# A minibinder for an FMN-binding protein

A methionine sat on a short helix at the site we examined, with a lysine on one side and a tyrosine on the other. It belonged to our target, a pyridoxamine 5'-phosphate oxidase-related FMN-binding protein from Bacillota.

The target sequence: MDEVLKFLQDNPVFYLATVDGNAPKVRPFGFVMAYQNKLCFCTSNQKDVYKQMKANPSIEISTASPKGEWLRLSGKAVFVTSRDSKKAALDAMPSLRKMYSEDDTIYEIFAIEQGEATFYSFGGAPRSVKF

The starting binder, 88 residues long: GKIIKISKEEMKKILSEYFEFENEKELIDLGKVLLKLAILKNDPKAEAKVKYDDNGILSVEQDGTTKEEFIKKLREVIKLYNEDYPYI

The predicted pose of the binder on its target:
Amino acid sequence: MDEVLKFLQDNPVFYLATVDGNAPKVRPFGFVMAYQNKLCFCTSNQKDVYKQMKANPSIEISTASPKGEWLRLSGKAVFVTSRDSKKAALDAMPSLRKMYSEDDTIYEIFAIEQGEATFYSFGGAPRSVKF
Amino acid sequence: GKIIKISKEEMKKILSEYFEFENEKELIDLGKVLLKLAILKNDPKAEAKVKYDDNGILSVEQDGTTKEEFIKKLREVIKLYNEDYPYI
Repeated sequence: MDEVLKFLQDNPVFYLATVDGNAPKVRPFGFVMAYQNKLCFCTSNQKDVYKQMKANPSIEISTASPKGEWLRLSGKAVFVTSRDSKKAALDAMPSLRKMYSEDDTIYEIFAIEQGEATFYSFGGAPRSVKF
Repeated sequence: GKIIKISKEEMKKILSEYFEFENEKELIDLGKVLLKLAILKNDPKAEAKVKYDDNGILSVEQDGTTKEEFIKKLREVIKLYNEDYPYI
């Protein structure tokens, strides 16, 4: 998990794919943290990405390094929103406090569960971890 | 700076074109976020302050614009918001 967190933090933005009925949707994301030993992300419950993950929790995340490495991380989105998880996210990235607070009703935190991360490079065999 | 005032009723009219919310607190919370994003889109280093008072008025401080121009910018930000601006 620590290696996945570091890769995502070192290679912003990363891209989050969701399912919208039978269609794929993907967008850039810029936030990740470790919270209660899970990789966690944030969004707003007023966005289509939230509604998509609530309807179908299957997600995949990808990003690449400038060195020709890339990550594919698959799993299930599980919302873990609480005052404490929102505070943790806002403490981890204080710039988000310009817009959101732990007391608002629209800020949401989700974890990836059943995570499987695969690291690729041009010169080596892929390497996978599960969490 | 110039104080722009938007009533709760005006904000509800604007936001209801794009969102469905379950209660007044969601409306006000979303309105505050979107007003802050409208300020920050022009100046990412700005201190985006939004006040909500006992009279049901949302207030922002924004130099160099009219209320009508600011609301146009707000509508542009609303459209981007659901396209995942700013990356969450």

Every structure and binding outcome here was computed; none came from an experiment.

The binder's second helix lay against that methionine, the target's Met99, and the loop around its Thr105. The binder's third helix and tail met the target around Lys47 and Phe29. Each design edited the running best, initially this starting binder.

## Val33→Phe

Val33, on the binder's second helix, rested against the target's Met99, Tyr100 and Ile106. Our note on Val33→Phe read: seems to hurt predicted binding. No reliable pose emerged, so perhaps the ring fitted poorly in this background.

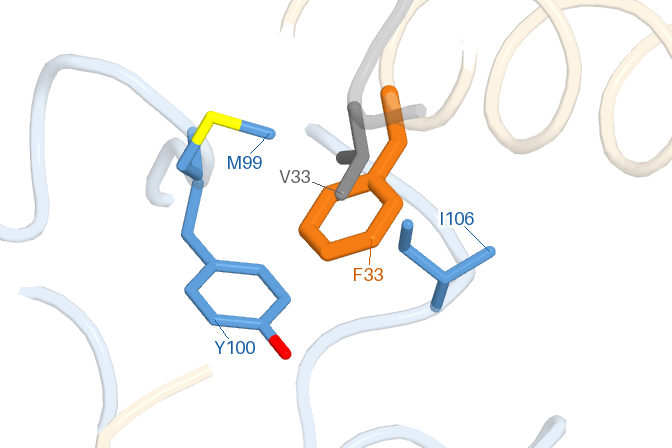
Val33→Phe near target Met99, Tyr100 and Ile106, with the old side chain gray, the new one orange and target residues blue. Here and below, any dashes link polar atoms that lie close in one sampled model; the text counts only contacts that most of the models share.

## Glu26→Val + Val33→Asn

Glu26, on the same helix, grazed the target's Gln46, Thr105 and Ile106, while Val33 covered the Met99 patch. It seemed that this pair, placed in the running best, was strongly unfavorable to predicted binding. The pose was uncertain. Polar asparagine may have suited that greasy patch badly, though either edit could have been responsible.

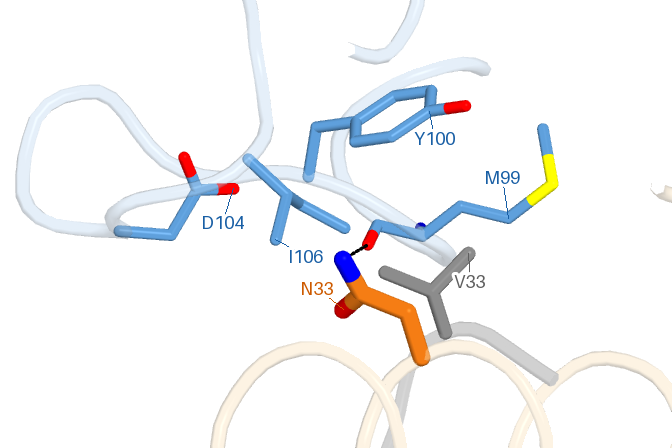
Val33→Asn near target Met99, Tyr100, Asp104 and Ile106.

## Val33→Phe + Tyr81→Trp

Val33 touched the Met99 patch, and Tyr81, on the third helix, hydrogen-bonded to the target's Ser44 and Tyr100. Versus the running best, this pair was predicted to bind better, and we carried both forward.

Phe33 kept valine's partners. Trp81 gave up the hydrogen bonds and lay against the target's Ser44, Gln46 and Lys47. Since phenylalanine alone had hurt, tryptophan presumably helped, either through its broad ring or by accommodating Phe33. It was never tried alone.

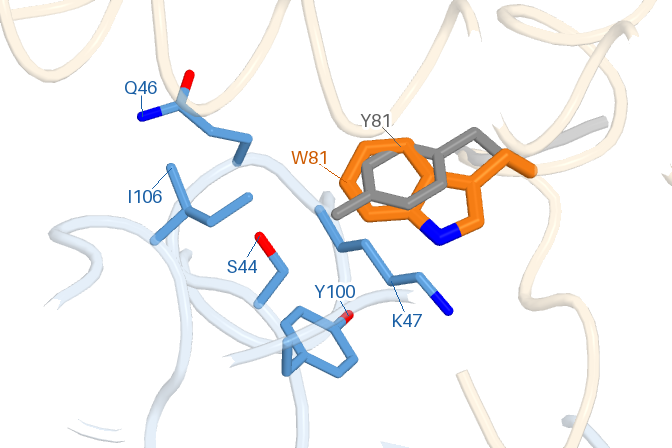
Tyr81→Trp near target Ser44, Gln46, Lys47, Tyr100 and Ile106.

## Glu26→Leu + Tyr87→Phe

Glu26 brushed the target's Asn45, Gln46, Thr105 and Ile106; Tyr87, in the tail, touched its Gly30 and Met93. Of the two, the running best was by far the better predicted binder. The variant had no dependable pose. Both edits removed polar groups, and either loss might have mattered.

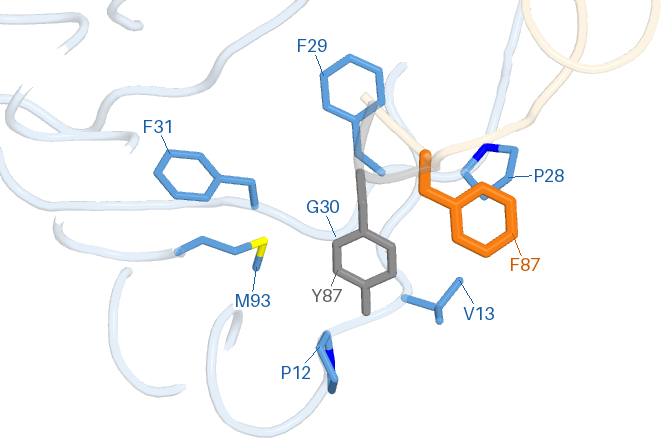
Tyr87→Phe near target Phe29, Gly30, Phe31 and Met93.

## Glu20→Phe + Leu40→Asp

Glu20, in a loop, only skimmed the target's Gln46, as second-helix Leu40 did its Met99. The bottom line was much poorer predicted binding, with no convincing pose. Such light contacts explained little, though aspartate may have weakened the helix.

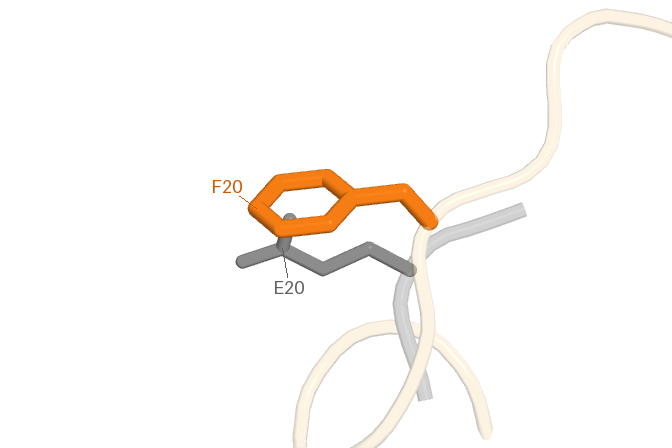
Glu20→Phe, with no target residue close enough to draw.

## Met11→Ile

Met11, on the first helix, had no consistent contact with the target. With this edit, predicted binding was likely to be poorer. Isoleucine made no steady contact either, but the tail's contacts shifted. Its branched side chain may have disturbed the binder's own packing.

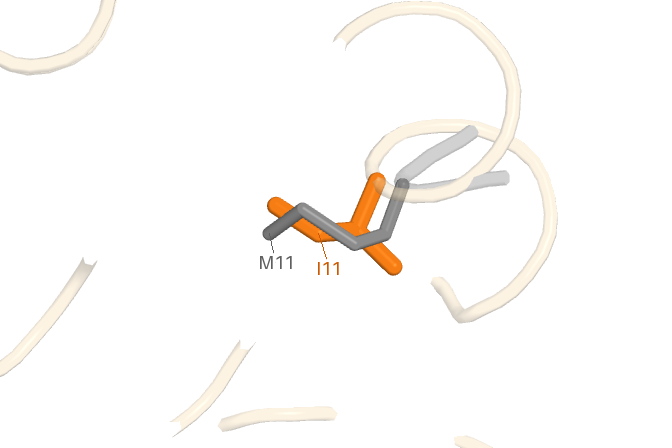
Met11→Ile, with no target residue close enough to draw.

## Lys36→Asp + Tyr87→His

Lys36, on the second helix, lay against the target's Met99, and Tyr87 against its Gly30 and Met93. Our comment was that the pair seemed to hurt predicted binding badly. No trustworthy pose remained. Both replacements were smaller and may have left the methionines less covered.

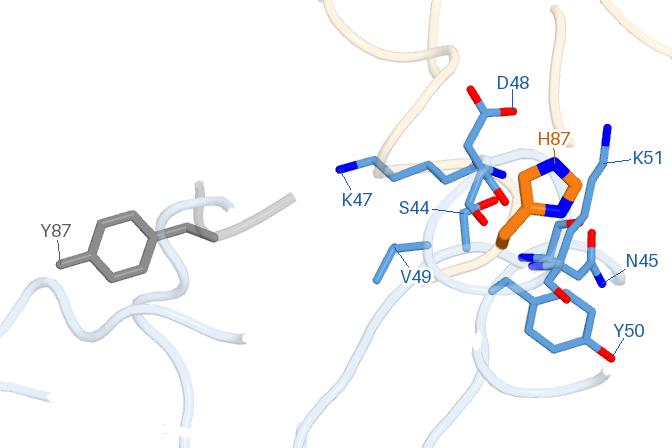
Tyr87→His, with the variant laid onto the earlier pose, near target Ser44, Lys47, Asp48 and Val49.

## Glu26→Gln + Tyr85→Pro

Glu26 still only grazed the target, while Tyr85, in the tail, hydrogen-bonded through its backbone to the target's Lys47. In the running best, these edits appeared favorable to predicted binding, and we kept both.

Gln26 packed against the target's Thr105 and hydrogen-bonded to its backbone. Pro85 retained the Lys47 bond and met the target's Pro28. Unlike charged glutamate, glutamine can donate hydrogen bonds, and proline may have stiffened the tail. We could not divide the credit.

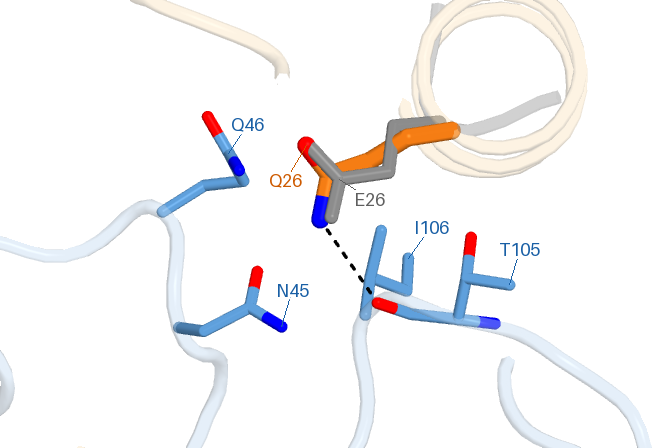
Glu26→Gln near target Asn45, Gln46, Thr105 and Ile106.

## Phe33→Trp

Phe33 nestled against the target's Met99, Tyr100 and Ile106. Versus the running best, tryptophan was predicted to bind far worse. No reliable pose was found, suggesting that the double ring exceeded the available room.

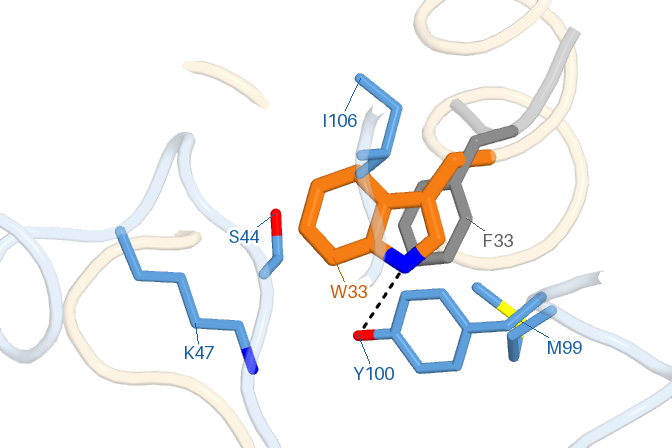
Phe33→Trp near target Met99, Tyr100 and Ile106.

## Asp29→Asn

Asp29, on the second helix, touched the target's Asp104 and hydrogen-bonded to both the side chain and backbone of its Thr105. Between running best and variant, the predictions strongly preferred the running best.

Asn29 kept those contacts, so they did not explain the drop. Nearby, however, the binder's Lys25 lost its bond to the target's Asp103, and Gln26 let go of Thr105. The carboxylate may have helped organize those neighbors.

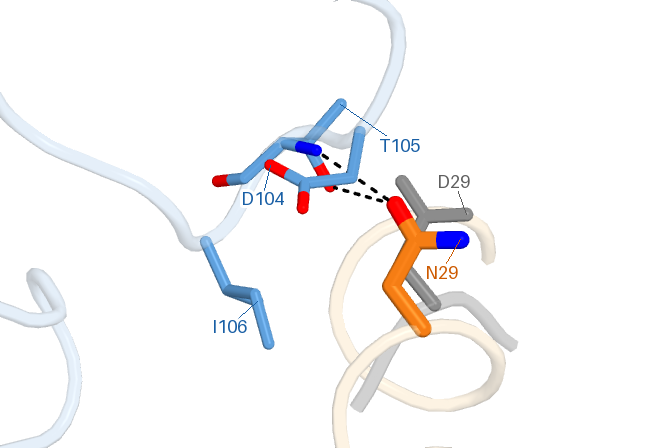
Asp29→Asn near target Asp104, Thr105 and Ile106.

## Lys25→Glu + Tyr87→Val

Lys25, on the second helix, touched the target's Thr105 and bonded to the backbone of its Asp103. Tyr87 spread across the target's Phe29, Gly30, Phe31 and Met93. The upshot was far poorer predicted binding.

Glu25 kept only the Thr105 contact, and Val87 scarcely reached the target's Met93 and Leu96. Negative charge beside an acidic loop and the loss of a broad ring were both plausible causes.

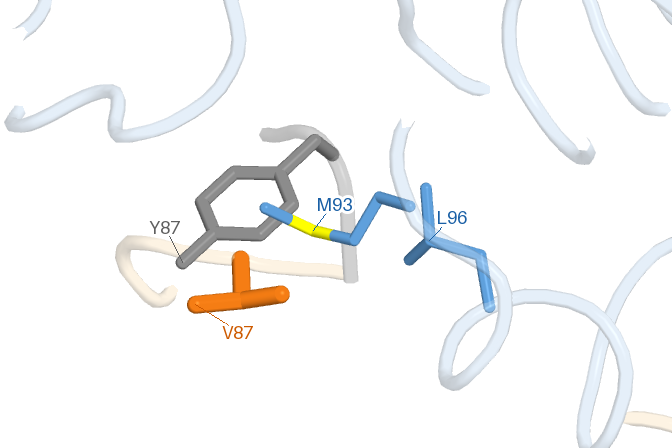
Tyr87→Val, with the old binder laid onto the new pose, near target Met93 and Leu96.

## Trp81→Ser + Pro86→Ser

Trp81 covered the target's Ser44, Gln46 and Lys47; Pro86, in the tail, met its Arg27, Phe29 and Val49 and made a backbone bond to its Thr43. With these edits, binding was expected to be much poorer. The pose became uncertain. The serines probably offered too little packing surface and a looser tail.

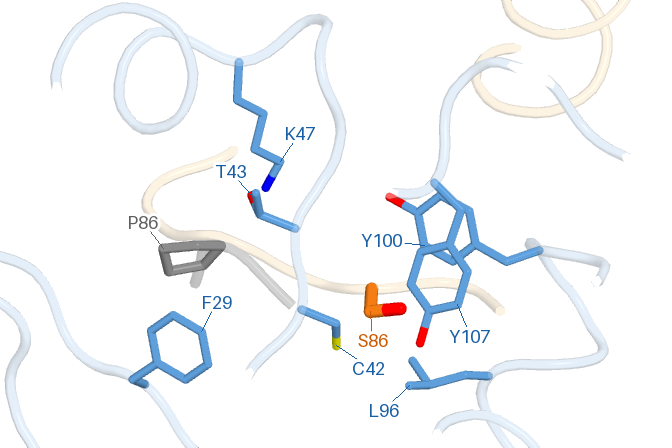
Pro86→Ser, with the variant laid onto the earlier pose, near target Phe29, Cys42, Thr43 and Lys47.

## Lys36→Glu

Lys36 rested on the target's Met99. Our note said that glutamate seemed to hurt predicted binding. Glu36 only brushed the target's Lys98 and Met99. Lysine's long hydrocarbon stem apparently mattered more than offering Lys98 an opposite charge, which also fitted the earlier aspartate design.

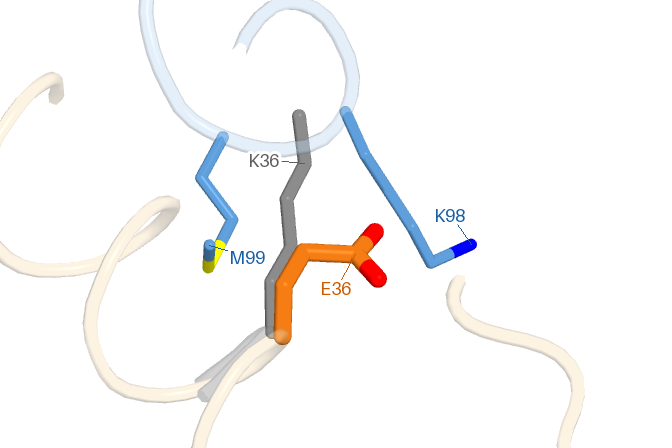
Lys36→Glu near target Lys98 and Met99.

## Asp29→Glu + Phe33→Tyr

Asp29 held the target's Thr105, and Phe33 sat on the Met99 patch. Placed in the running best, this pair seemed highly unfavorable to predicted binding. Without a dependable pose, we could only suspect that the longer acid or the added hydroxyl spoiled a close fit.

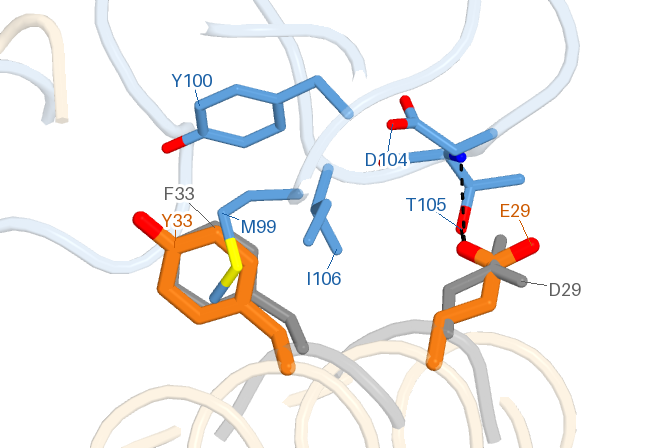
Asp29→Glu + Phe33→Tyr near target Met99, Tyr100, Asp104, Thr105 and Ile106.

## Phe33→Trp + Pro86→Ile

Phe33 touched the Met99 patch, and Pro86 the target's Arg27, Phe29 and Val49. Against the running best, this design was predicted to bind far worse, again without a clear pose. Trp33 alone had done likewise, so we learned little about isoleucine.

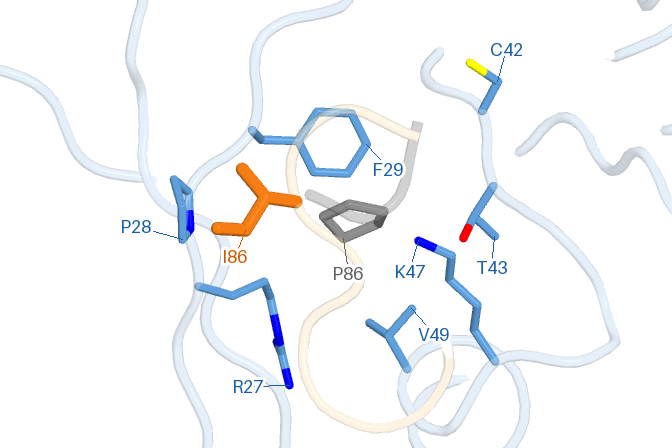
Pro86→Ile, with the variant laid onto the earlier pose, near target Arg27, Pro28, Phe29 and Val49.

## Glu20→Lys

Glu20 lightly touched the target's Gln46. Of the two designs, the better predicted binder was the variant, which became the running best.

Lys20 made the same faint contact, leaving the gain unexplained locally. The binder's Asp84 formed salt bridges with the target's Arg27 and Lys47, but those had also appeared in the poorer Asn29 design. The charge reversal may have acted indirectly.

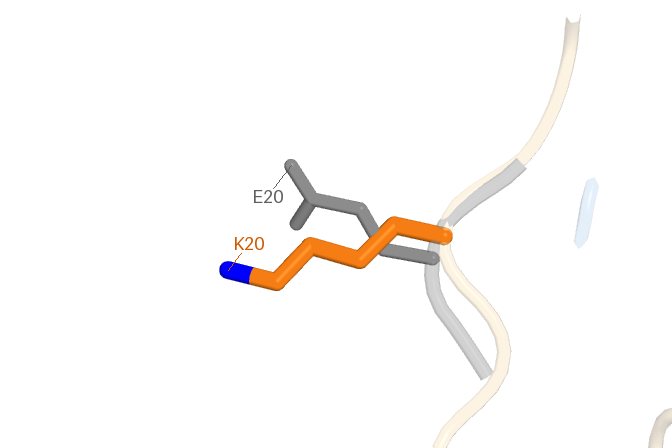
Glu20→Lys, with no target residue close enough to draw.

## Asp29→Gln + Tyr87→Phe

Asp29 bonded to the target's Thr105, while Tyr87 lay on its Gly30, Phe31 and Met93. The verdict was much poorer predicted binding.

Both replacements kept those contacts, though the binder's Gln26 stopped packing against the target's Thr105 and Pro86 left its Phe29. Losing the charge at position 29 may have been enough, as with asparagine, but neither edit was isolated.

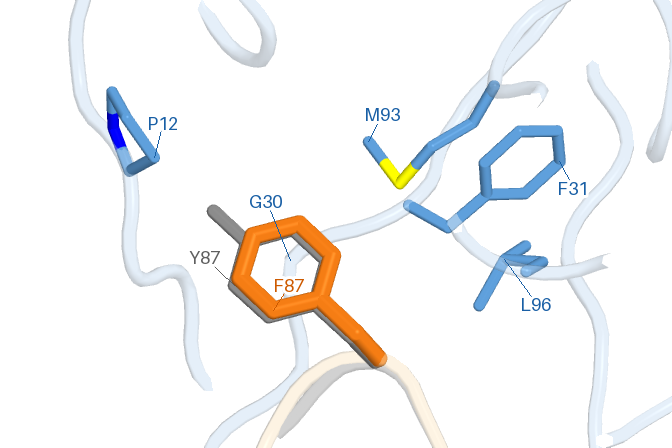
Tyr87→Phe near target Pro12, Gly30, Phe31, Met93 and Leu96.

## What this target wants

The best design overall carried Glu20→Lys + Glu26→Gln + Val33→Phe + Tyr81→Trp + Tyr85→Pro. It was predicted to bind far better than the start, with a confidently modelled interface.

Its sequence: GKIIKISKEEMKKILSEYFKFENEKQLIDLGKFLLKLAILKNDPKAEAKVKYDDNGILSVEQDGTTKEEFIKKLREVIKLWNEDPPYI

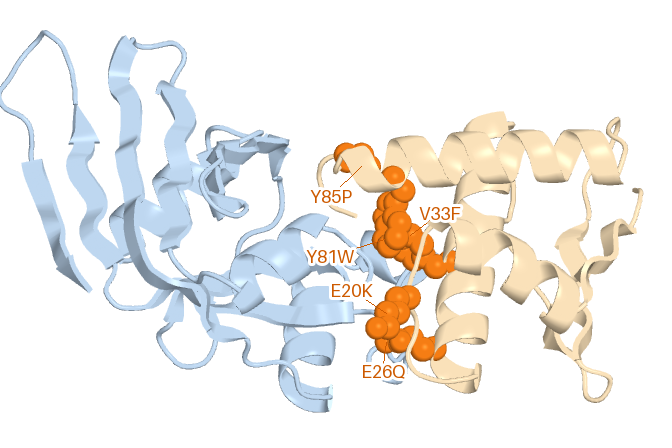
The final complex, with the target pale blue, the binder pale orange and side chains that differ from the start as orange spheres.

On the binder's second helix, the predictions favored Phe33 on the target's Met99, Tyr100 and Ile106, provided Trp81 accompanied it against Ser44, Gln46 and Lys47. They favored a long Lys36 over the target's Met99, and a short, charged Asp29 at its Thr105, with Lys25 and polar Gln26 alongside.

In the binder's tail, the favored design set Asp84 against the target's Arg27 and Lys47, Pro86 against its Phe29, and aromatic Tyr87 against its Phe31 and Met93, with Pro85 possibly adding rigidity. Evidence for the tail was less direct, since it was only edited in paired changes. At the margins, the predictions preferred the binder's Lys20 and Met11.

They argued against tryptophan at binder position 33, an amide at 29 and an acid at 36. Replacing Tyr87 also looked risky, as every design that did so fared far worse in prediction.